The target is a protein from the bacterium Fictibacillus, annotated as containing a domain like the C-terminal domain of the dimethylamine monooxygenase subunit DmmA. The sequence used here may be just one domain of it.

Target sequence: MKKVRKYIIIADEKGLELLRPLFRHSMTVEMLSFNEELADQLARQKIGTYLYAALPWQQLAQVRKWAEDAGFSDEEAEYMGYGEKEQHVYCCRCHAVGKDTVKCGECGLLLELSDHYSSLHDAYLAYPVL

The binder is a nanobody of 125 residues, starting from this sequence: QVQLVESGGGLVQAGGSLRLACIASGRTDILINMAWFRQAPGKEREFVAAISLSDGSTYYGESVKGRFTISRDNAKNTVYLQMNRLKPEDTAVYFCAASNIKIIRPSSILLYEFWGQGTQVTVSS

Folding the sequences together gives this model.
């Protein structure tokens, strides 16, 4: 892989604080905004472009989808989320994924949310309350 | 570490001229872009002008294009803003800013890491 020609930054002010330690002297940088034009802007990027995105989790998820559709690989991008996540909950009893942190929507058992995040399920593990 | 100090602000009548200077000190060898921003009371900081220290390219905000000129004295690490045909709307605190990265759109204010304390420009009618 040849060296990076240009870095694209998609971040708000808080996100940029997270990214700033990654900047190196003389990097060529273009900042793009999270808006309705972004998907097209990403699709027009040329080879040698690296992406840094740092946004609240919900906005970041959208940027990741657009970047993947535009052809950015895992080796051409880095994503940093912050703030409150929409909580997805994996019920360890019935294996359903839902949004209710108190009760499983499929089996109806009361849940205790753990601090264990599963990347496979994109959800926090939850166990039935005995 | 980089320090930026502005000078040259003051009171001037509409139609007049002022020349601002920004003197960089410290690790000035790492600087790639330098720019001027301004802030009027109650408004957000607005891009005025920028210069690339690598190739000398200049960039101007729409409201000042044709009236303001940015330039550089490489021997002294000083950037100037010549402000001609000043209007009351130009009244603001003017800030010098700099970056150690190459910024494709120099109006991207969040990408400037180094800032001066600002100098007041007041244009009376």
């Amino acid at each position: 892989m040849k060296k990076v020609r240009k870095y694209i930054i998609i971040a708000d002010e808080k996100g940029l604080e997270l990214l700033r330690p990654l900047f190196r002297h003389s990097m060529t940088v273009e900042m793009l905004s999270f808006n309705e034009e972004l998907a097209d802007q990403l699709a027009r990027q040329k080879i040698g472009t690296y992406l840094y995105a740092a946004l609240p989790w919900q906005q970041l998820a959208q940027v990741r989808k657009w970047a993947e559709d535009a052809g950015f690989s895992d080796e051409e991008a880095e994503y940093m989320g912050y703030g409150e996540k929409e909580q997805h909950v994996y019920c360890c009893r019935c294996h359903a994924v839902g949004k209710d942190t108190v009760k499983c929507g499929e089996c109806g058992l009361l849940l205790e949310l753990s601090d264990h995040y599963s990347s496979l399920h994109d959800a926090y593990l939850a166990y039935p309350v005995l | 570490q980089v320090q930026l100090v502005e000078s040259g602000g003051g009171l001037v009548q509409a139609g007049g001229s002022l020349r601002l200077a920004c003197i960089a000190s410290g690790r000035t060898d790492i600087l790639i872009n330098m720019a001027w921003f301004r802030q009027a009371p109650g408004k957000e900081r607005e891009f005025v002008a920028a210069i690339s220290l690598s190739d000398g390219s200049t960039y101007y905000g729409e409201s000042v294009k044709g009236r303001f000129t940015i330039s550089r004295d490489n021997a002294k690490n000083t950037v100037y803003l010549q402000m001609n045909r000043l209007k009351p709307e130009d009244t603001a605190v003017y800030f010098c800013a700099a970056s150690n990265i190459k910024i494709i759109r120099p109006s991207s204010i969040l990408l400037y890491e180094f800032w001066g304390q600002g100098t007041q420009v007041t244009v009376s009618s």

The site lies near the target's N-terminus. It takes in a helix bearing E13, L16 and R20, a loop from F23 to M27, and a strand from T28 to M31, with K6 and D12 nearby. The nanobody meets it mainly through its CDR3 loop, with some help from CDR1. Residues are numbered sequentially along each chain, without an antibody numbering scheme.

All structures and effects on binding described here are computed, not measured. Each candidate changes the binder and is compared with the parent sequence, the best design up to that point.

With S108->T, is binding to the target tightened or loosened?

Prediction: Tightened, by the look of it. Serine at this CDR3 position only grazes target M31, whereas threonine packs against it. The added methyl group probably gives the methionine a little nonpolar surface to rest on. This candidate becomes the parent sequence.

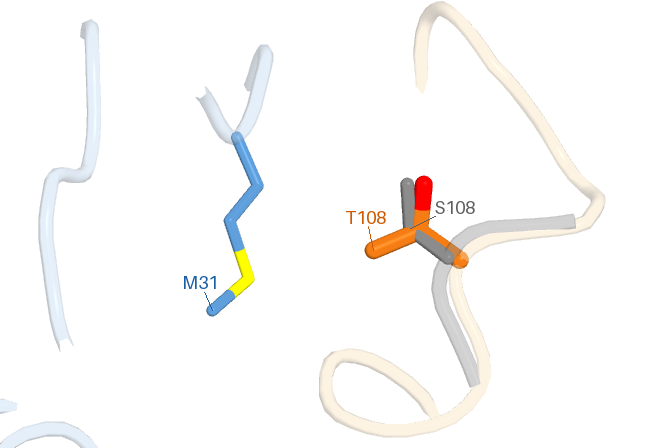
S108->T beside target M31, with the old side chain in gray, the new one in orange and target residues in blue. Each close-up shows one of several predicted models, with close polar atoms joined by dashes; the text counts only contacts that most of the models share.

What happens to binding in the D29->S/I101->V/L110->M variant?

Prediction: It likely stays put. In CDR3, methionine at 110 keeps leucine's contacts and also reaches target D12. The shorter valine at 101 holds on to target F23 and V29 but loses M27, and binder N100 loses its backbone hydrogen bond to target S26. Position 29, in CDR1, just brushes target H25 either way. Gains and losses may cancel, and the parent sequence stands.

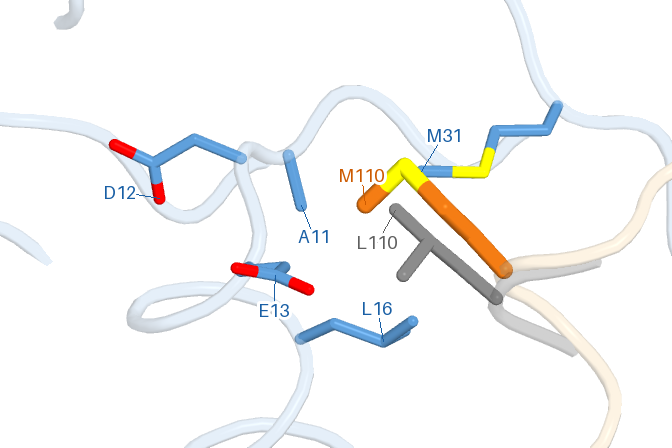
L110->M among target A11, D12, E13, L16 and M31.

Is the I101->V/K102->Y/Y112->Q variant a weaker or stronger partner for the target?

Prediction: Much weaker, it appears, with no reliable placement on the target. In the parent, binder K102 pairs its backbone with target M27 and V29 and lies against T28. Binder Y112 has no consistent contact with the target, though it could support the shape of CDR3. Since I101->V was tolerated in the previous candidate, suspicion falls on the other changes. None is kept.

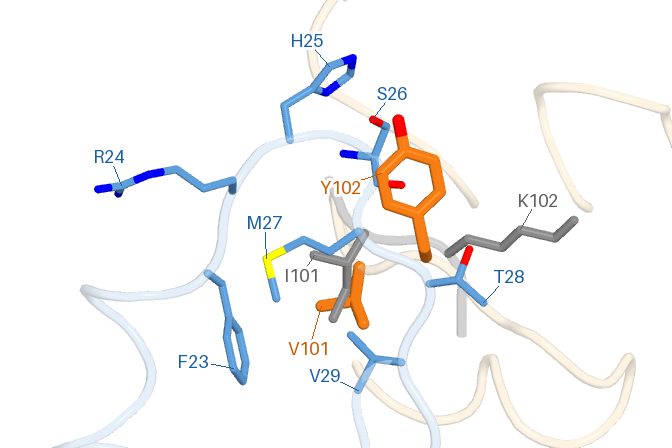
K102->Y and I101->V, drawn on the parent's pose beside target F23 through V29.

Hypothetically, would I32->A/I101->V/R105->H make this binder worse at binding the target or better?

Prediction: Better. Histidine at 105 trades arginine's salt bridge to target E30 for a hydrogen bond, still packs against that residue, and gives up a bond to the backbone of target M31. Alanine at 32, in CDR1, keeps target H25 but leaves S26, while valine at 101 again stays on target F23 and V29.

Nearby, binder N100 switches its backbone bond from target S26 to H25, binder I30 loses its bond to H25, and binder L111 slips off target L16. With so much lost, the contacts do not readily explain the gain, although smaller side chains may let the loops settle more comfortably. All three changes enter the parent sequence.

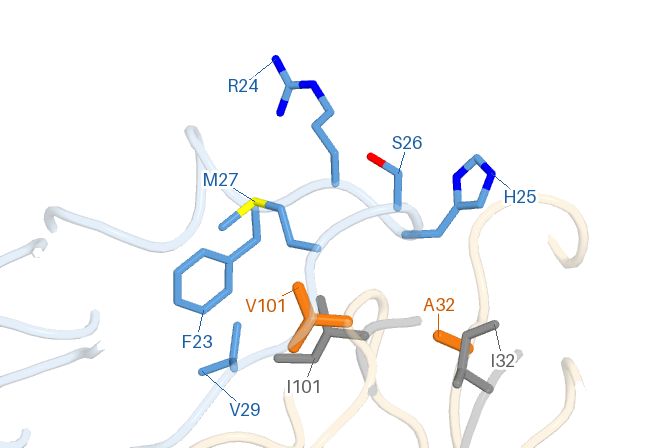
I101->V and I32->A near target F23 through M27 and V29.

Is K102->D likely to strengthen binding?

Prediction: No, it probably weakens it greatly, and no convincing complex emerges. The hydrogen bonds from 102 to target M27 and V29 use the backbone, yet the side chain evidently matters. Lysine can lay its long stem against target T28. Aspartate is short, oppositely charged and poorly suited to strands, any of which could upset the pairing. Lysine stays.

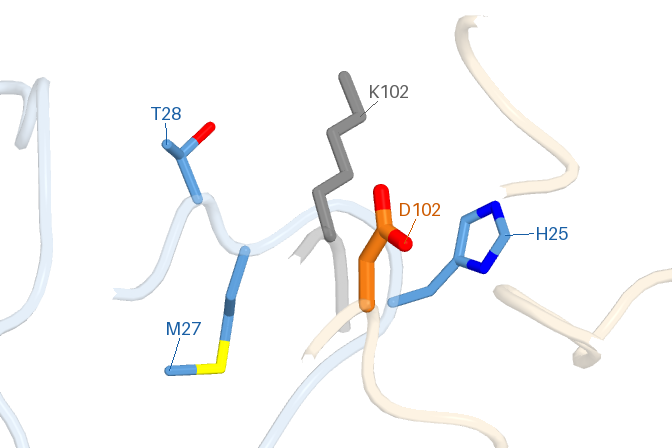
K102->D near target H25, M27 and T28.

Does I30->H/T108->F/E113->G weaken the interaction between the binder and the target?

Prediction: Yes, it weakens the interaction severely, leaving the binder's position uncertain. In the parent, binder I30 hardly reaches target H25, T108 rests on target M31, and E113 lies against target R20. A ring at 108 could crowd the methionine, and glycine at 113 removes an acidic side chain from beside an arginine. This candidate cannot separate those effects and is set aside.

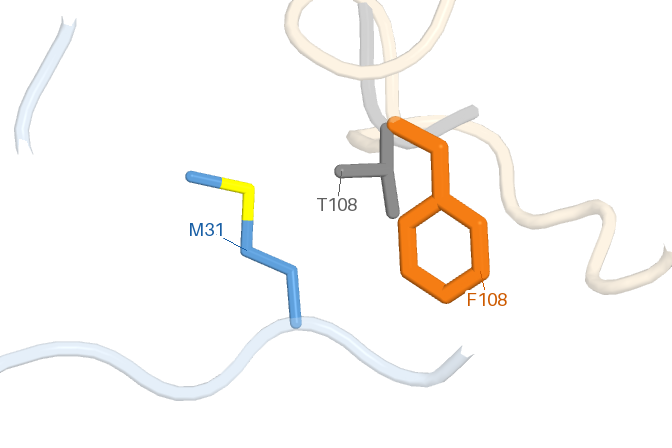
T108->F, drawn on the parent's pose next to target M31.

With L111->K, is binding to the target tightened or loosened?

Prediction: Loosened a great deal, by the look of it, and no dependable pose remains. Binder L111 sits against target F23, V29 and M31, a hydrophobic patch well suited to leucine. Lysine would bring a charge into that patch, probably at a steep cost in lost contact with water. Leucine is retained.

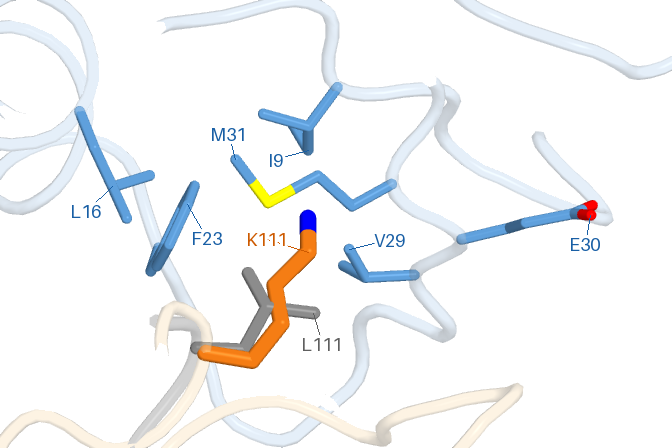
L111->K, drawn on the parent's pose among target I9, L16, F23, V29, E30 and M31.

What happens to binding in the T108->F variant?

Prediction: It likely goes down sharply. Phenylalanine packs on target M31 just as threonine does, so the contacts alone do not account for the drop. The ring may simply be too large for CDR3 to sit comfortably. This change could be enough to explain the earlier result with I30->H/T108->F/E113->G, and the parent keeps threonine.

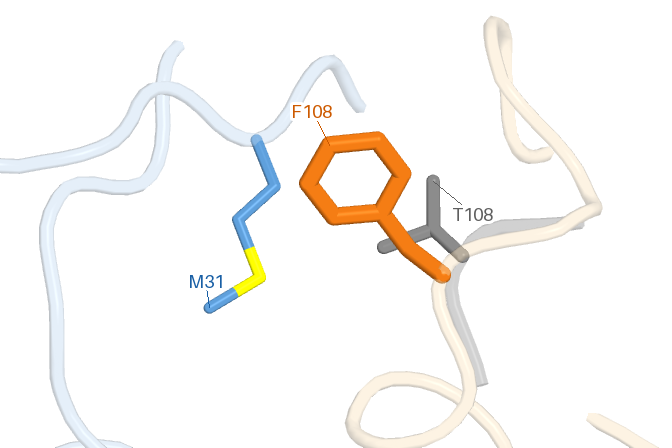
T108->F beside target M31.

Is the I103->F variant a weaker or stronger partner for the target?

Prediction: Far weaker, it appears. Both side chains make only glancing contact with target V29, but with phenylalanine in place, the neighboring binder residue I104 stops packing on V29. A bulky ring at 103 may disturb the stretch of CDR3 that runs along the target strand. The change is dropped.

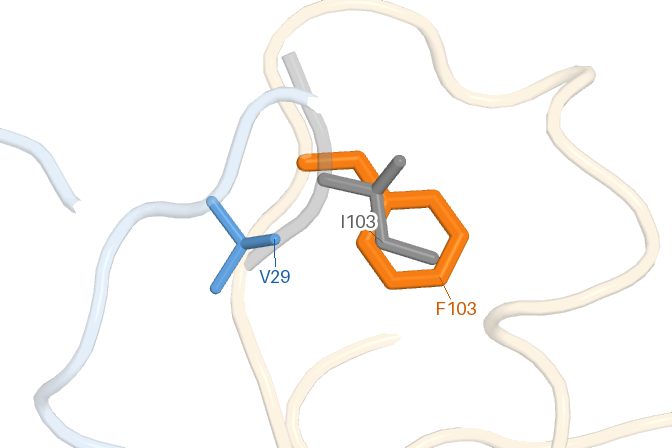
I103->F near target V29.

Hypothetically, would I103->L/I104->V/L110->M make this binder worse at binding the target or better?

Prediction: Better. Leucine at 103 still only skims target V29. Valine at 104 gives up target T28 but keeps K6, V29 and E30, along with the backbone bond to V29. Methionine at 110 adds target D12 and L16 to the contacts with E13 and M31 and preserves the backbone bond to R20, while binder L111 regains target L16.

A longer, flexible side chain at 110 plausibly fits better between the target's helix and strand. However, L110->M was also part of a neutral candidate, so it cannot take the credit alone. The three changes together make the new parent sequence.

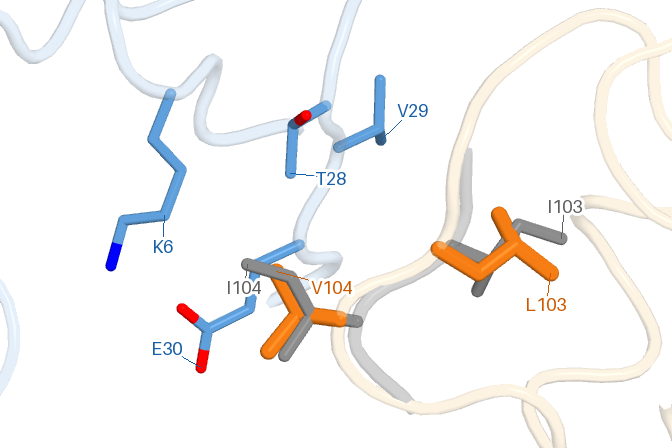
I104->V and I103->L alongside target K6, T28, V29 and E30.

Is L31->K/L103->Y/E113->Y likely to strengthen binding?

Prediction: No, it probably weakens it substantially, and the binder finds no clear position. Binder L31, in CDR1, has only a marginal contact with target H25 to lose. Tyrosine at 103 echoes the unfavorable phenylalanine there, and tyrosine at 113 replaces the acid next to target R20. Any of the three could contribute, and the parent sequence is unchanged.

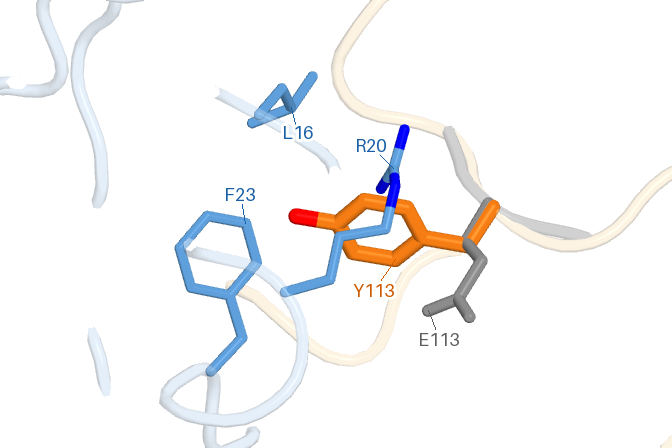
E113->Y, drawn on the parent's pose near target L16, R20 and F23.

Does N100->D/T108->M/E113->D weaken the interaction between the binder and the target?

Prediction: Yes, it weakens the interaction markedly. Aspartate at 113 gains a salt bridge to target R20, and methionine at 108 still packs on target M31. But aspartate at 100 loses the backbone bond to target H25 and merely grazes R24 and H25. Binder A32, V104 and L111 also come away from target H25, K6 and F23, respectively. The new salt bridge seems unable to offset such widespread loosening, and nothing carries forward.

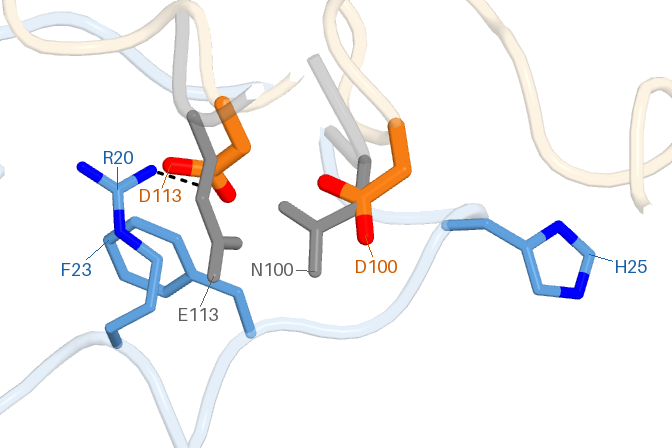
N100->D and E113->D near target R20, F23 and H25.

With L103->D/V104->L/M110->F, is binding to the target tightened or loosened?

Prediction: Greatly loosened, by the look of it, with no trustworthy arrangement of the two proteins. Aspartate puts a charge at the previously nonpolar 103, and leucine at 104 lacks the branching next to the backbone that favors a strand. At 110, a rigid ring must fit where methionine threads among target D12, E13, L16 and M31. Each is a plausible cause, and none is adopted.

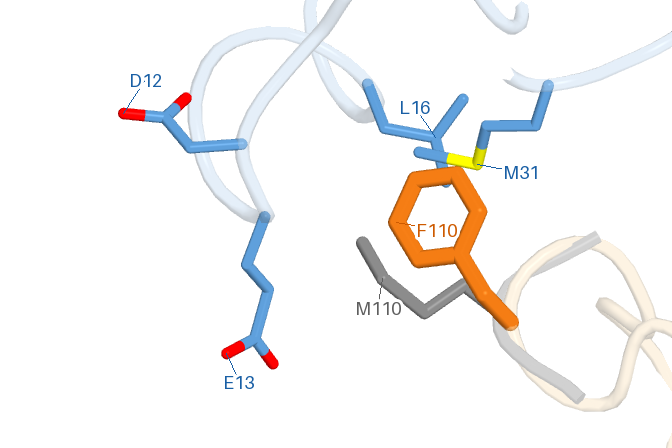
M110->F, drawn on the parent's pose among target D12, E13, L16 and M31.

What happens to binding in the A32->Q/V104->F/H105->K variant?

Prediction: It likely goes down a long way. Phenylalanine at 104 keeps the backbone bond to target V29, but its packing shifts from V29 to T28. Lysine at 105 forms a salt bridge with target E30 in place of histidine's hydrogen bond and packing. Glutamine at 32 still meets target H25, though binder N100 loses its bond there. Even with another salt bridge, from binder E113 to target R20, charge pairing apparently cannot make up for an altered fit. The parent sequence stays.

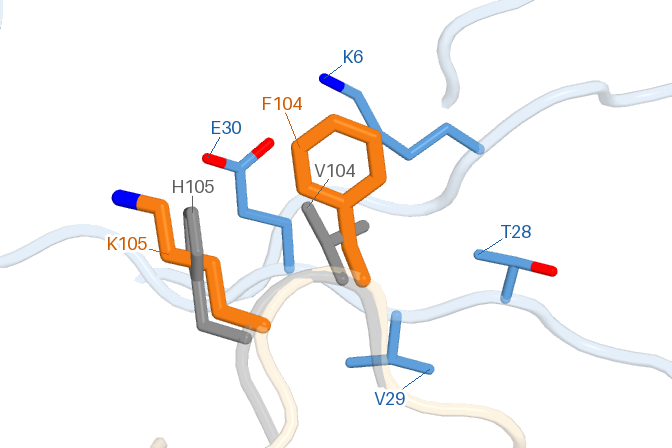
V104->F and H105->K beside target K6, T28, V29 and E30.

Is the T108->W variant a weaker or stronger partner for the target?

Prediction: Much weaker, it appears, and the binder has no well-defined pose. Tryptophan is larger still than the phenylalanine tried here, which supports the idea that there is little room beside target M31. Threonine remains.

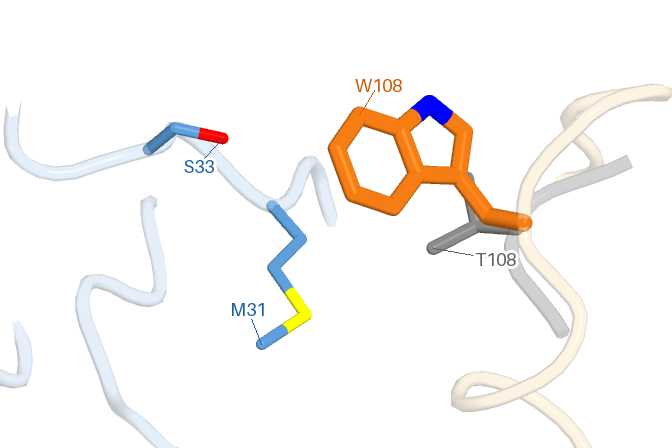
T108->W, drawn on the parent's pose near target M31 and S33.

Hypothetically, would D29->G make this binder worse at binding the target or better?

Prediction: Neither better nor worse. This CDR1 position makes only the faintest contact with target H25, with or without a side chain. Serine here was also part of a neutral candidate, suggesting that the interface asks little of it. The parent keeps aspartate.

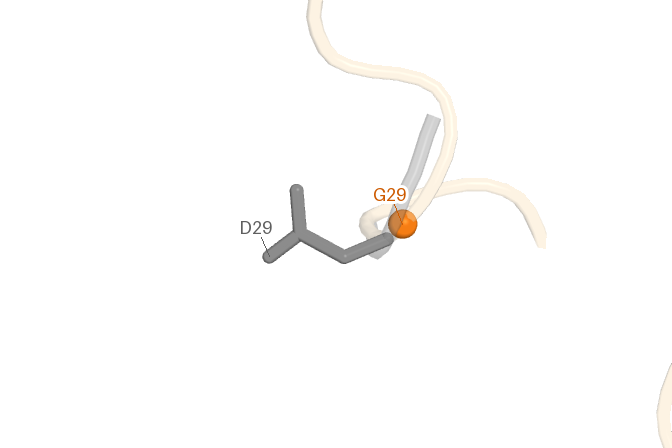
D29->G, with no target residue close enough to be drawn.

Is A32->I/N100->A/K102->L likely to strengthen binding?

Prediction: No, it probably weakens it considerably. Isoleucine, restored at 32, packs on target H25 as alanine does. Alanine at 100 loses the backbone bond to H25, and leucine at 102 keeps the pairing with target M27 and V29 and the contact with T28, but no longer reaches S26. Binder L111 also leaves target F23. The grip around the target's loop seems to suffer, though no single change can be blamed, and none is kept.

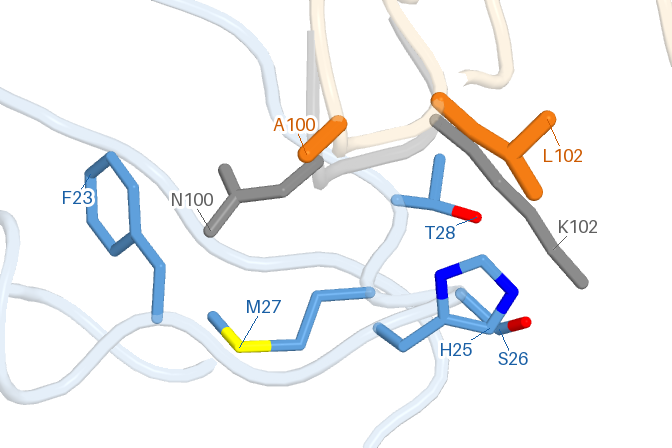
K102->L and N100->A near target F23, H25, S26, M27 and T28.

The best design overall comes from the I103->L/I104->V/L110->M candidate. It carries I32->A/I101->V/I103->L/I104->V/R105->H/S108->T/L110->M relative to the start, and it is predicted to bind far better, with a confidently modelled interface.

Final sequence: QVQLVESGGGLVQAGGSLRLACIASGRTDILANMAWFRQAPGKEREFVAAISLSDGSTYYGESVKGRFTISRDNAKNTVYLQMNRLKPEDTAVYFCAASNVKLVHPSTIMLYEFWGQGTQVTVSS

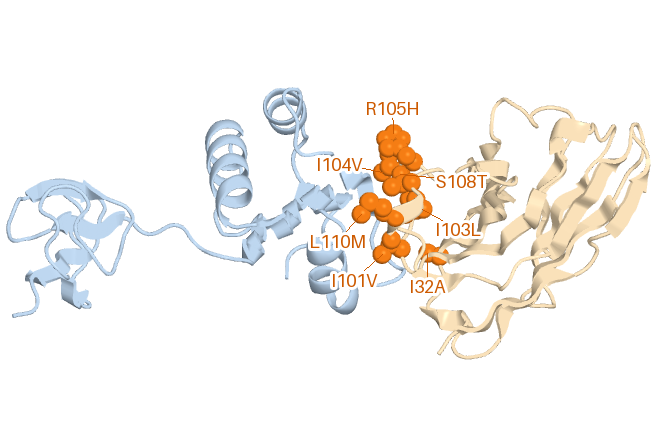
The whole final complex, with the target in pale blue, the binder in pale orange and side chains that differ from the start as orange spheres.

For this target, the predictions favor a CDR3 that pairs its backbone with target H25, M27 and V29, through binder N100, K102 and V104. They also favor modestly sized nonpolar side chains over the patch formed by target L16, F23, V29 and M31: valine at 101 and 104, leucine at 111, and flexible methionine at 110, which also reaches target D12 and E13. Around that core, the best design has threonine at 108 against target M31, histidine at 105 on target E30, glutamate at 113 by target R20, alanine at 32 by target H25, and leucine at 103. Of these preferences, only threonine at 108 shows a predicted gain as a single change.

The clearest things to avoid are aromatic rings at binder positions 103 and 108, aspartate at 102 and lysine at 111. Rings at 104 and 110 and replacements for N100 also look risky, though they were tested only alongside other changes. Binder position 29 seems forgiving. Added salt bridges do not rescue the candidates that lose packing and backbone bonds, so the predictions favor preserving that close fit first.